Researcher: This site on the UPF0102 protein DBX44_08940 mixes oily side chains, which favor burial, with charged groups and loop backbone, which need water or polar partners. How does a minibinder satisfy both?

The target sequence: MNERGRQGEDCAARFLERKGYRILARNYRTRFGEIDLIAQQGEFLAFVEVKTRTENGWGRPAEAVSAAKQRRILLAAQEYLQLVACEWQPRFDVVEIITARGVPFLPRQIHHLEDAFCLPQGW

The starting binder: PEIEEPLVRGYRLIRRGDLFILVDPNGRVAKKYDFSRWEWTVYDRSRRARLAARIFKFFARLMLQ

This is the structural model for those sequences.
């Protein structure tokens, strides 16, 4: 992970802690995939993908996590759930950090998309 | 065609058309969802089956893609 990615992860972790989450793991890696942050609050166990991008002027929609990336995250989360005895409900989140260009690393906006892998109503 | 995804603790998730079936390690159906009817059928309400099913809906979503 490069320095900008590390800075984004640290930023996301502090943001989630301020919202009352407890960070259980960072950079959780398995043979099949990896998860940037694993965080817990209340009944939920959040598997968090952190996306950091530079502001570029236009209000483009946040880019969705690809199906291939979602599968890798799900496989890693499944391994975590096999190893960690917990009863929390899995949730898959995205934290998007929009930064100013250049140095220093300066967050302009942080968007927390809870349940980013949500299913059609009725699941 | 039948698509299968292994889950926690030896459970398996099987897709047959519009039907998703959660199968326990002994081959018994624990739960199924018919997304054409928006209907859940739960056969095994045990804690073990419930814990194994916690991630099932997310894998089912990917199978729809």
């Amino acid at each position: 992970m490069n320095e900008r990615g590390r800075q984004g992860e640290d930023c996301a972790a502090r943001f989630l802690e301020r919202k009352g989450y407890r960070i259980l793991a960072r950079n959780y890696r398995t043979r099949f995939g990896e998860i940037d942050l694993i965080a817990q609050q209340g009944e939920f166990l959040a598997f968090v993908e952190v996306k950091t991008r530079t502001e570029n002027g236009w209000g483009r929609p946040a880019e969705a996590v690809s199906a291939a990336k979602q599968r890798r995250i799900l496989l890693a989360a499944q391994e975590y759930l096999q190893l960690v005895a917990c009863e929390w409900q899995p949730r898959f989140d995205v934290v998007e950090i929009i930064t100013a260009r250049g140095v220093p690393f300066l967050p302009r906006q942080i968007h927390h998309l809870e349940d980013a892998f949500c299913l059609p109503q009725g699941w | 065609p039948e698509i299968e995804e292994p889950l926690v603790r030896g459970y398996r998730l099987i897709r047959r058309g519009d039907l998703f079936i959660l199968v326990d390690p002994n081959g018994r159906v624990a739960k199924k969802y018919d997304f054409s009817r928006w209907e859940w059928t739960v056969y095994d309400r045990s804690r073990r089956a419930r814990l194994a099913a916690r991630i099932f809906k997310f894998f089912a979503r990917l199978m729809l893609q």

Modeller: The binder sets a helix and several strands against the site. It has 65 residues, so any higher number belongs to the target. All structures and binding effects here come from computation, not measurement.

Researcher: What do the strand substitutions L7Y and W40I do, together with F59W in the helix?

Modeller: Predicted binding improves, and all three carry forward. W59 keeps the old ring's contacts with target L74 and L75, reaches R71 and hydrogen-bonds to Q78. An indole offers both a broad face and a hydrogen-bond donor, which may suit this patch. Credit is uncertain, since Y7 also gains a backbone hydrogen bond to Q78, while I40 stays against W123.

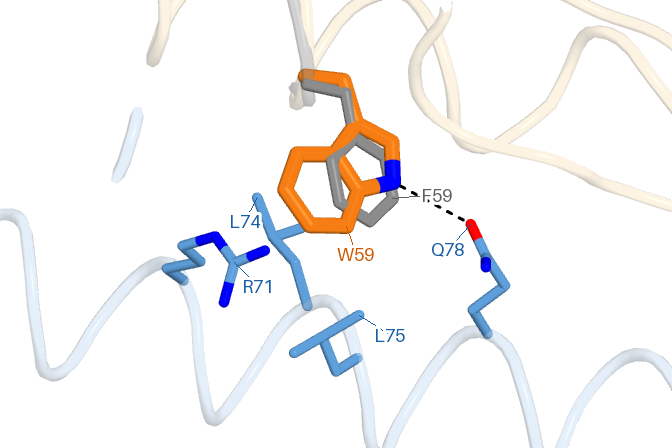
F59W beside target R71, L74, L75 and Q78, with the old side chain gray, the new one orange and target residues blue. In every panel, a dashed line is a polar contact in that particular model; the text follows the consensus of the predictions, so the two can differ.

Researcher: What about I3E and W38R in the strands, with W59M?

Modeller: Predicted binding is greatly reduced, and no reliable complex emerges. I3 has no lasting contact to lose, but W38 rests on target W123 and W59 spans the patch around L74. Removing two large rings together may cost too much.

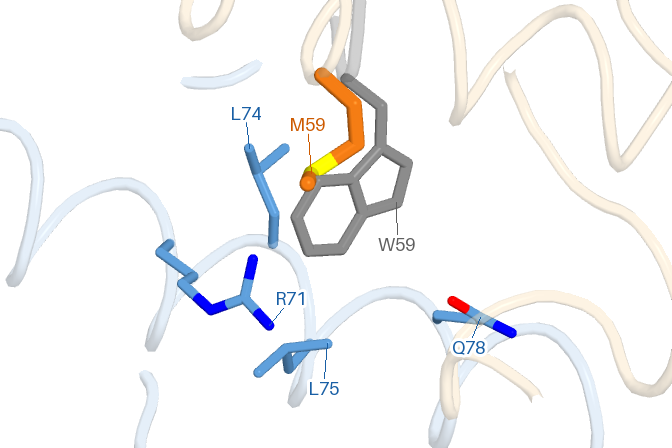
W59M with target R71, L74, L75 and Q78.

Researcher: And F35Y in a loop, with F58Y in the helix?

Modeller: Predicted binding is essentially unchanged, so neither is kept. Y58 still meets target L74 and F92 and adds a hydrogen bond to D115, while position 35 loses its hold on W123. Gain and loss may cancel.

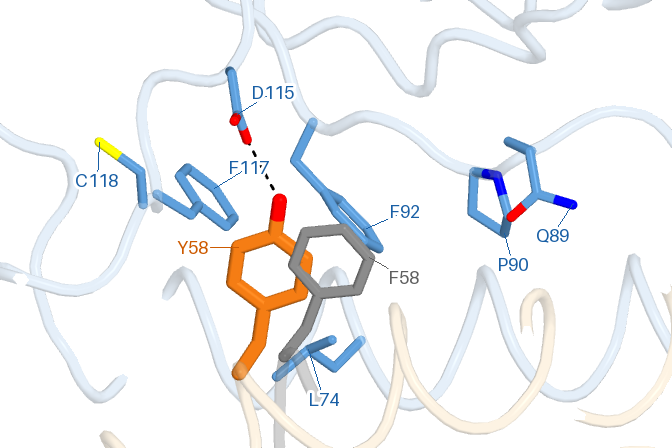
F58Y among target L74, F92, D115, F117 and C118.

Researcher: How does a step with loop R9N, strand D34M and helix L62S fare?

Modeller: It sharply reduces predicted binding and leaves the binder's placement uncertain. R9 and D34 only graze the target in the best design so far, whereas L62 sits against A67, Q70, R71 and L74. A small, polar serine probably covers that surface poorly, though its effect is not isolated.

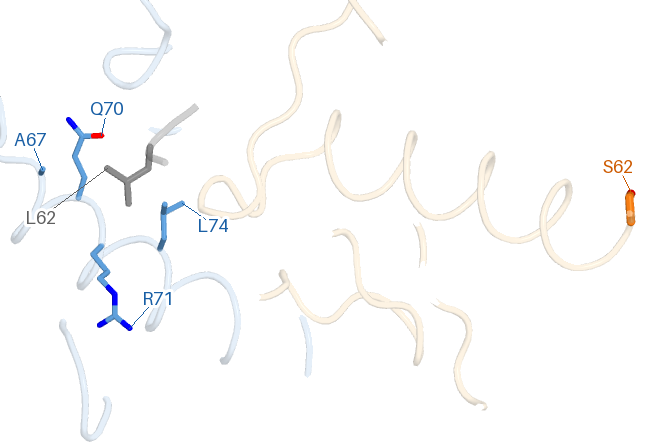
L62S, laid onto the earlier design's pose, near target A67, Q70, R71 and L74.

Researcher: What comes of R61F, L62F and Q65L, around the helix's end?

Modeller: A large reduction in predicted binding, without a dependable bound structure. Beforehand, R61 lies along target C118 and L119, L62 meets the target helix, and Q65 makes only glancing contact. Two rigid rings might fit badly here, but this step cannot separate the substitutions.

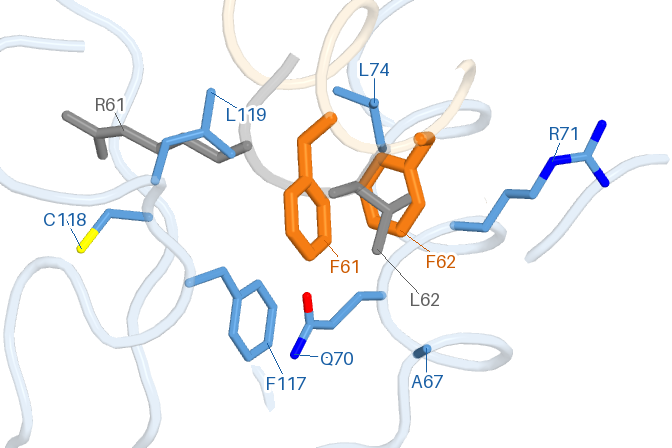
R61F and L62F with target A67, Q70, R71, C118 and L119.

Researcher: What if F35A is paired with F58E?

Modeller: Predicted binding is much reduced, and the binder finds no convincing position. F35 normally touches target W123, and F58 meets L74, P90 and F92. Removing both rings while placing a charge by that nonpolar patch is a plausible cause.

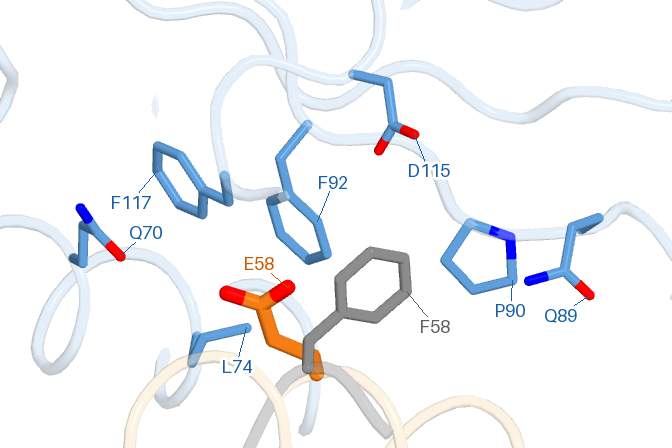
F58E, overlaid on the earlier design's pose, near target L74, P90, F92 and D115.

Researcher: And D34L, with the helix substitutions I55T and R61K?

Modeller: These reduce predicted binding severely, leaving no trustworthy complex. I55 nestles among target L74, A77, Q78, L81 and F92, where threonine's hydroxyl may be costly to bury. Lysine keeps the charge of R61 but may not reproduce its fit against C118 and L119.

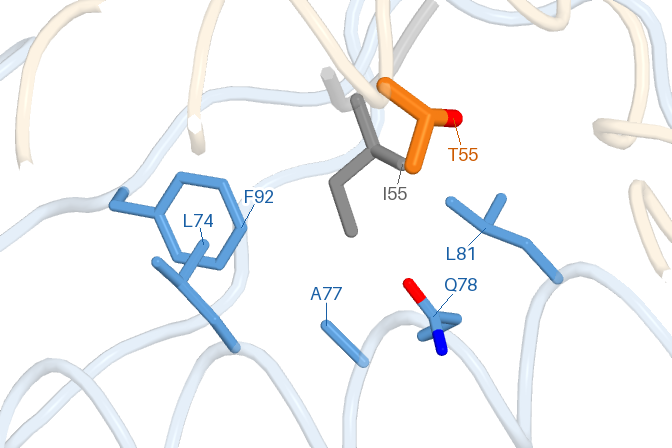
I55T, placed on the earlier design's pose, among target L74, A77, Q78, L81 and F92.

Researcher: What do the loop substitutions F35M and Q65K do?

Modeller: Predicted binding is greatly reduced, with no settled pose. F35 contacts target W123, and Q65 only brushes A67, Q70 and L119. Such modest contacts do not explain so large a loss.

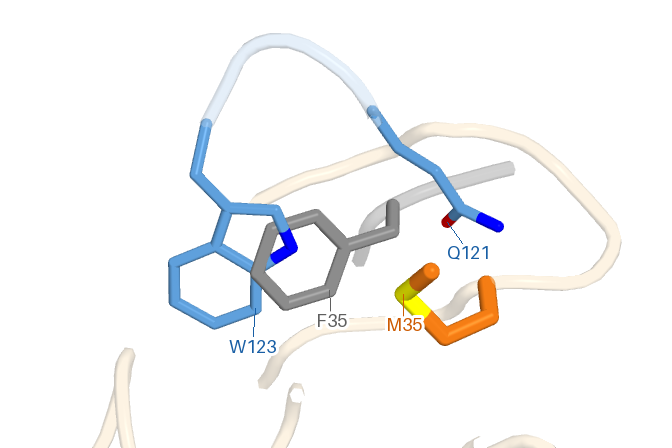
F35M beside target Q121 and W123.

Researcher: How about W38R with F58A?

Modeller: Predicted binding is greatly improved, and both join the best design so far. A58 still touches target L74 and F92, though no longer P90. R38 hardly reaches W123, but binder K57 now lies against that residue and hydrogen-bonds to its backbone. A smaller side chain at 58 may let the helix seat better, although neither substitution is tested alone. Evidently neither ring is essential.

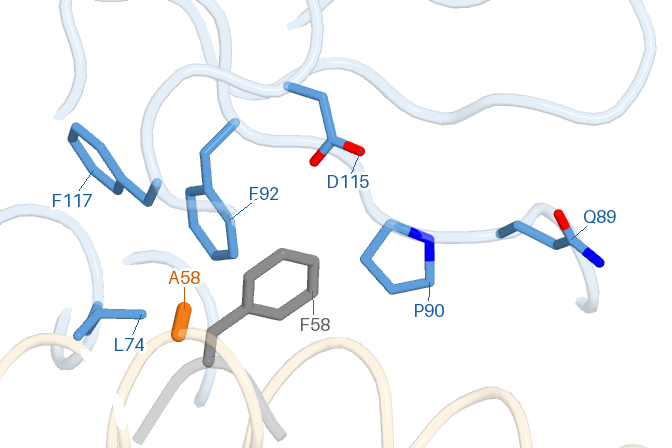
F58A with target L74, P90, F92 and F117.

Researcher: From there, what do R47K and L51R in the helix give?

Modeller: Strongly reduced predicted binding. Position 47 loses its salt bridge to target E87. R51 keeps leucine's contact with P90 and adds hydrogen bonds to the backbone of C86 and W88, but binder R9 loses its bonds to the V84 and C86 backbone, and Y7 its bond to Q78. The new bonds may come at the expense of more useful ones.

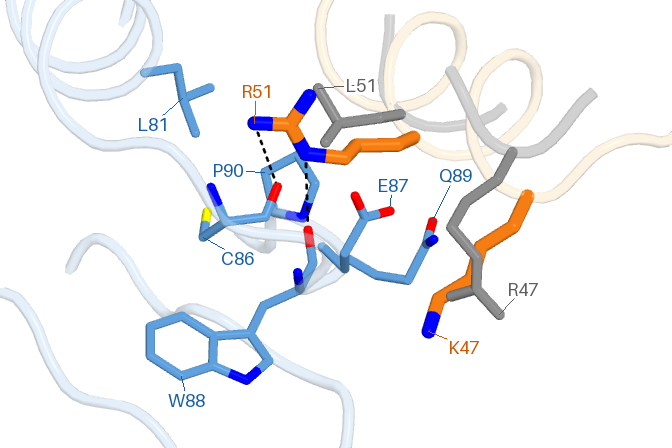
L51R and R47K near target C86, E87, W88, Q89 and P90.

Researcher: And L51I with R54K, along the same helix?

Modeller: This pair improves predicted binding and is retained. I51 touches target E87 as well as P90. K54 stays on P90, giving up arginine's hydrogen bond to that backbone and its contact with Q89. Isoleucine may fit this surface better, but the contacts offer no clear explanation.

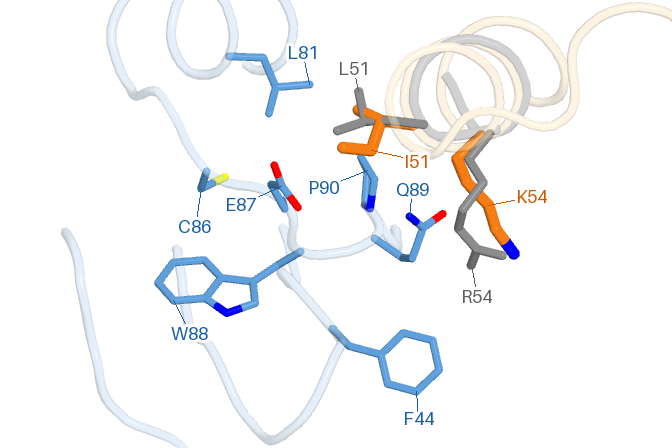
L51I and R54K beside target E87, W88, Q89 and P90.

Researcher: What happens with Y7L and I40W, which restore starting residues, plus K57E in the helix?

Modeller: Predicted binding is improved, making this the best design so far. L7 keeps the backbone bond to target Q78. W40 shifts from W123 to L119 and Q121, while E57 lies against C118 and L119 and bonds to the backbone of L119 instead of W123. Binder Y33 also engages L119 and P120. A closer fit to this target loop may outweigh the contacts lost with target R31 and F32.

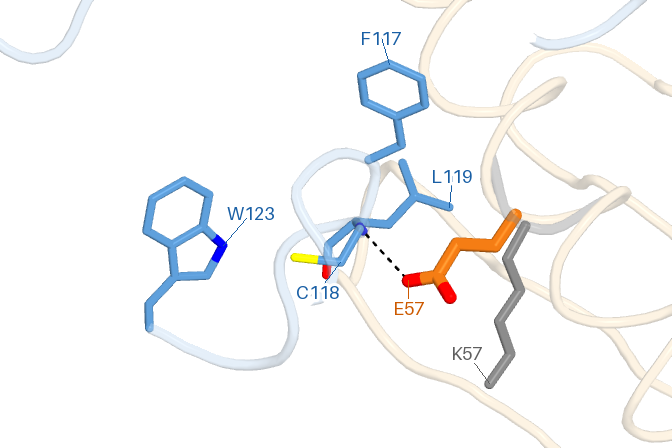
K57E with target F117, C118, L119 and W123.

Researcher: What about I55F, A58I and W59F, all on the helix?

Modeller: Predicted binding stays about level, and they are not adopted. F55 extends its reach to target L74, A77 and P90, and I58 meets the same residues as alanine. F59 loses the contact and hydrogen bond with Q78, which the extra nonpolar contact may offset.

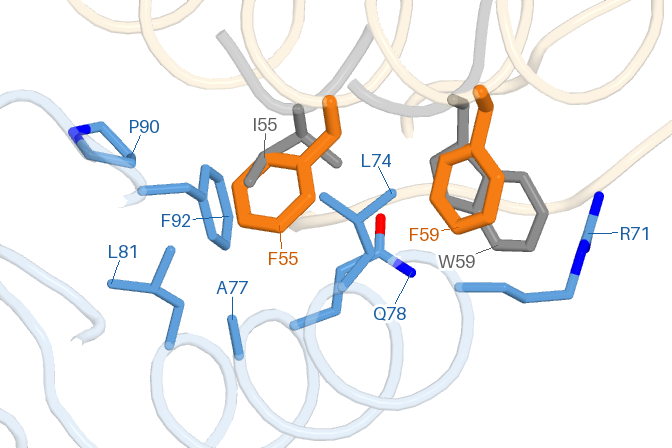
I55F and W59F among target R71, L74, Q78, L81 and F92.

Researcher: How do R9F and E57P fare?

Modeller: They reduce predicted binding substantially. F9 rests on target Q82, lacking arginine's hydrogen bonds to the V84 and C86 backbone. P57 touches W123 but loses the bond to L119. Proline has no backbone NH and may also distort the helix, so either substitution could be responsible.

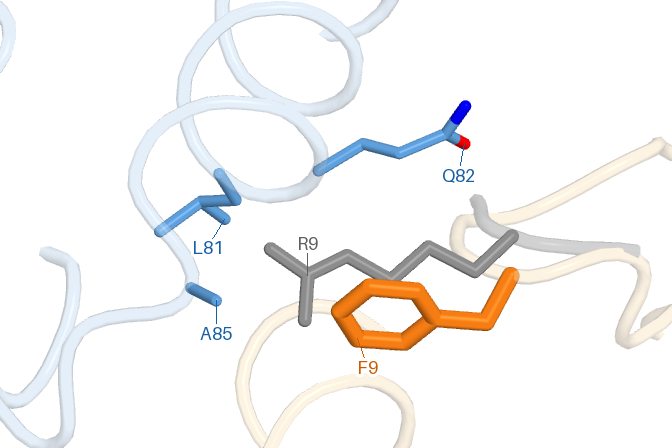
R9F near target L81, Q82 and A85, with the old binder laid onto the new pose.

Researcher: And A58E together with W59M?

Modeller: Predicted binding is about unchanged, so the best design so far stands. E58 touches target L74 and F92 but sits near the like charge of D115, and M59 retains only L74 of tryptophan's partners. The contacts do not explain this tolerance. Both residues appeared in earlier steps with large losses, so those losses probably depend on the accompanying substitutions or the surrounding design.

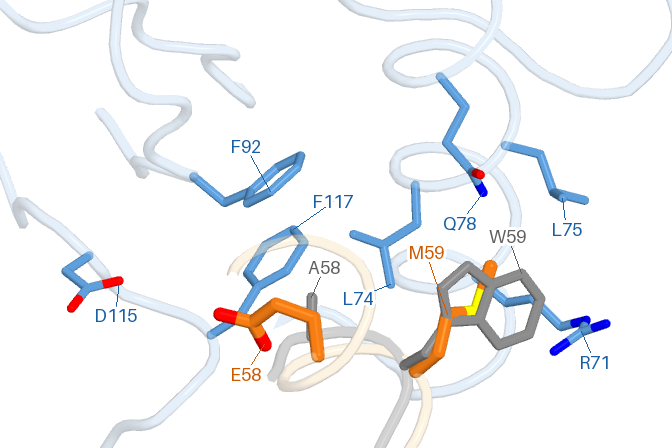
A58E and W59M with target L74, Q78, F92 and D115.

Researcher: What follows from L7N, R9L and R61F?

Modeller: Predicted binding is heavily reduced. The backbone bond at position 7 moves from target Q78 to Q82, and L9 merely skims L81, without the bonds to V84 and C86. F61 keeps arginine's neighbors, F117, C118 and L119. Losing R9's bonds is a plausible cause, though a cost at 61 remains possible.

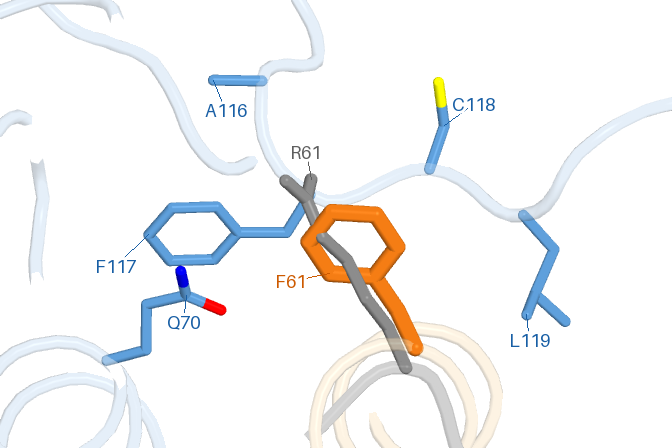
R61F beside target Q70, F117, C118 and L119.

Researcher: What about R47K with L62F?

Modeller: There is no appreciable change in predicted binding, and neither is kept. K47 forms a salt bridge with target E87 in place of a bond to its backbone. F62 keeps A67 and R71 but loses Q70. This tolerance suggests that their earlier companions contributed to those losses, although the surrounding design differs.

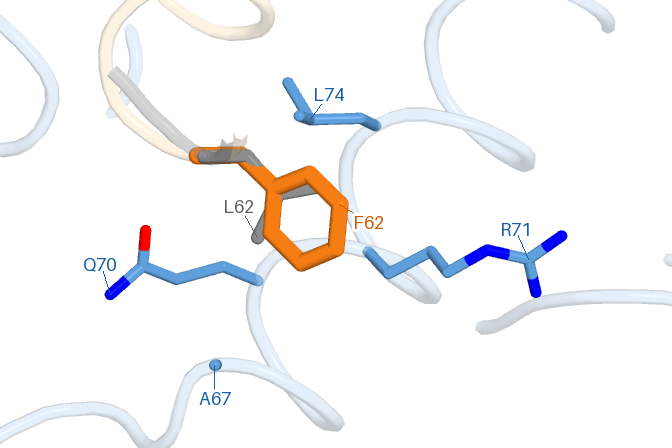
L62F with target A67, Q70, R71 and L74.

Researcher: And strand R38E, with R50G and I55S in the helix?

Modeller: Predicted binding is far reduced, and no credible bound arrangement remains. In the best design so far, R38 runs along target P120 through W123, R50 makes a backbone bond to Q89, and I55 meets Q78, L81 and F92. Reversing a charge, loosening the helix with glycine and removing nonpolar bulk could each contribute.

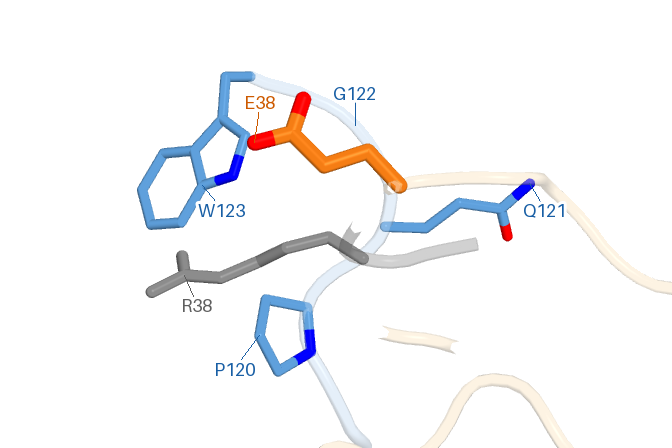
R38E, superimposed on the earlier design's pose, near target P120, Q121, G122 and W123.

Researcher: Which design ranks best overall?

Modeller: The one that differs from the start by W38R, L51I, R54K, K57E, F58A and F59W. Its predicted binding is greatly improved over the start, and its interface is modelled with confidence.

Its sequence: PEIEEPLVRGYRLIRRGDLFILVDPNGRVAKKYDFSRREWTVYDRSRRARIAAKIFEAWARLMLQ

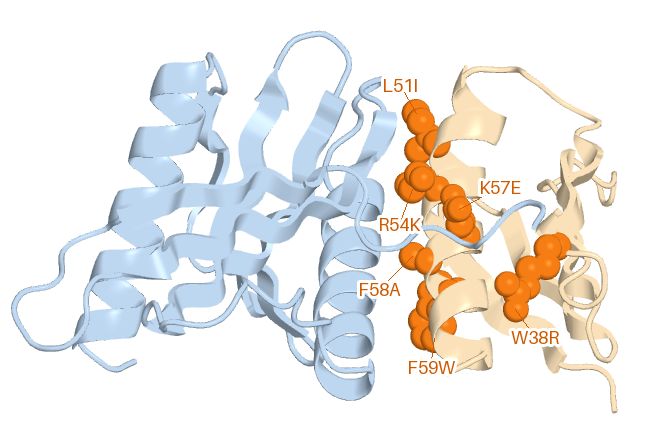
The whole final complex, with the target pale blue, the binder pale orange and side chains that differ from the start as orange spheres.

Researcher: What does this target want from a binder?

Modeller: The predictions favor a largely nonpolar helix face, with binder I51, I55, A58, W59 and L62 covering the target helix around L74 and the strand bearing P90 and F92. Positions 55 and 62 appear to need sizable hydrophobic side chains, with phenylalanine tolerated. Alanine suffices at 58, though larger residues can fit. Tryptophan at 59 adds a hydrogen bond to Q78 but is replaceable in some combinations.

Around that face, the predictions favor hydrogen bonds to the target's loop backbone: R9 to V84 and C86, R47 to E87, E57 to L119, Y33 to P120 and R38 to G122. Binder K54 pairs with target D115, while W40 and R61 lie against L119.

They disfavor combinations that put small polar residues at 55 or 62, proline or glycine in the helix, arginine at 51 or a nonaromatic residue at 35, as well as those replacing R9 or R61. Because substitutions always come in groups here, each single-position preference remains an inference.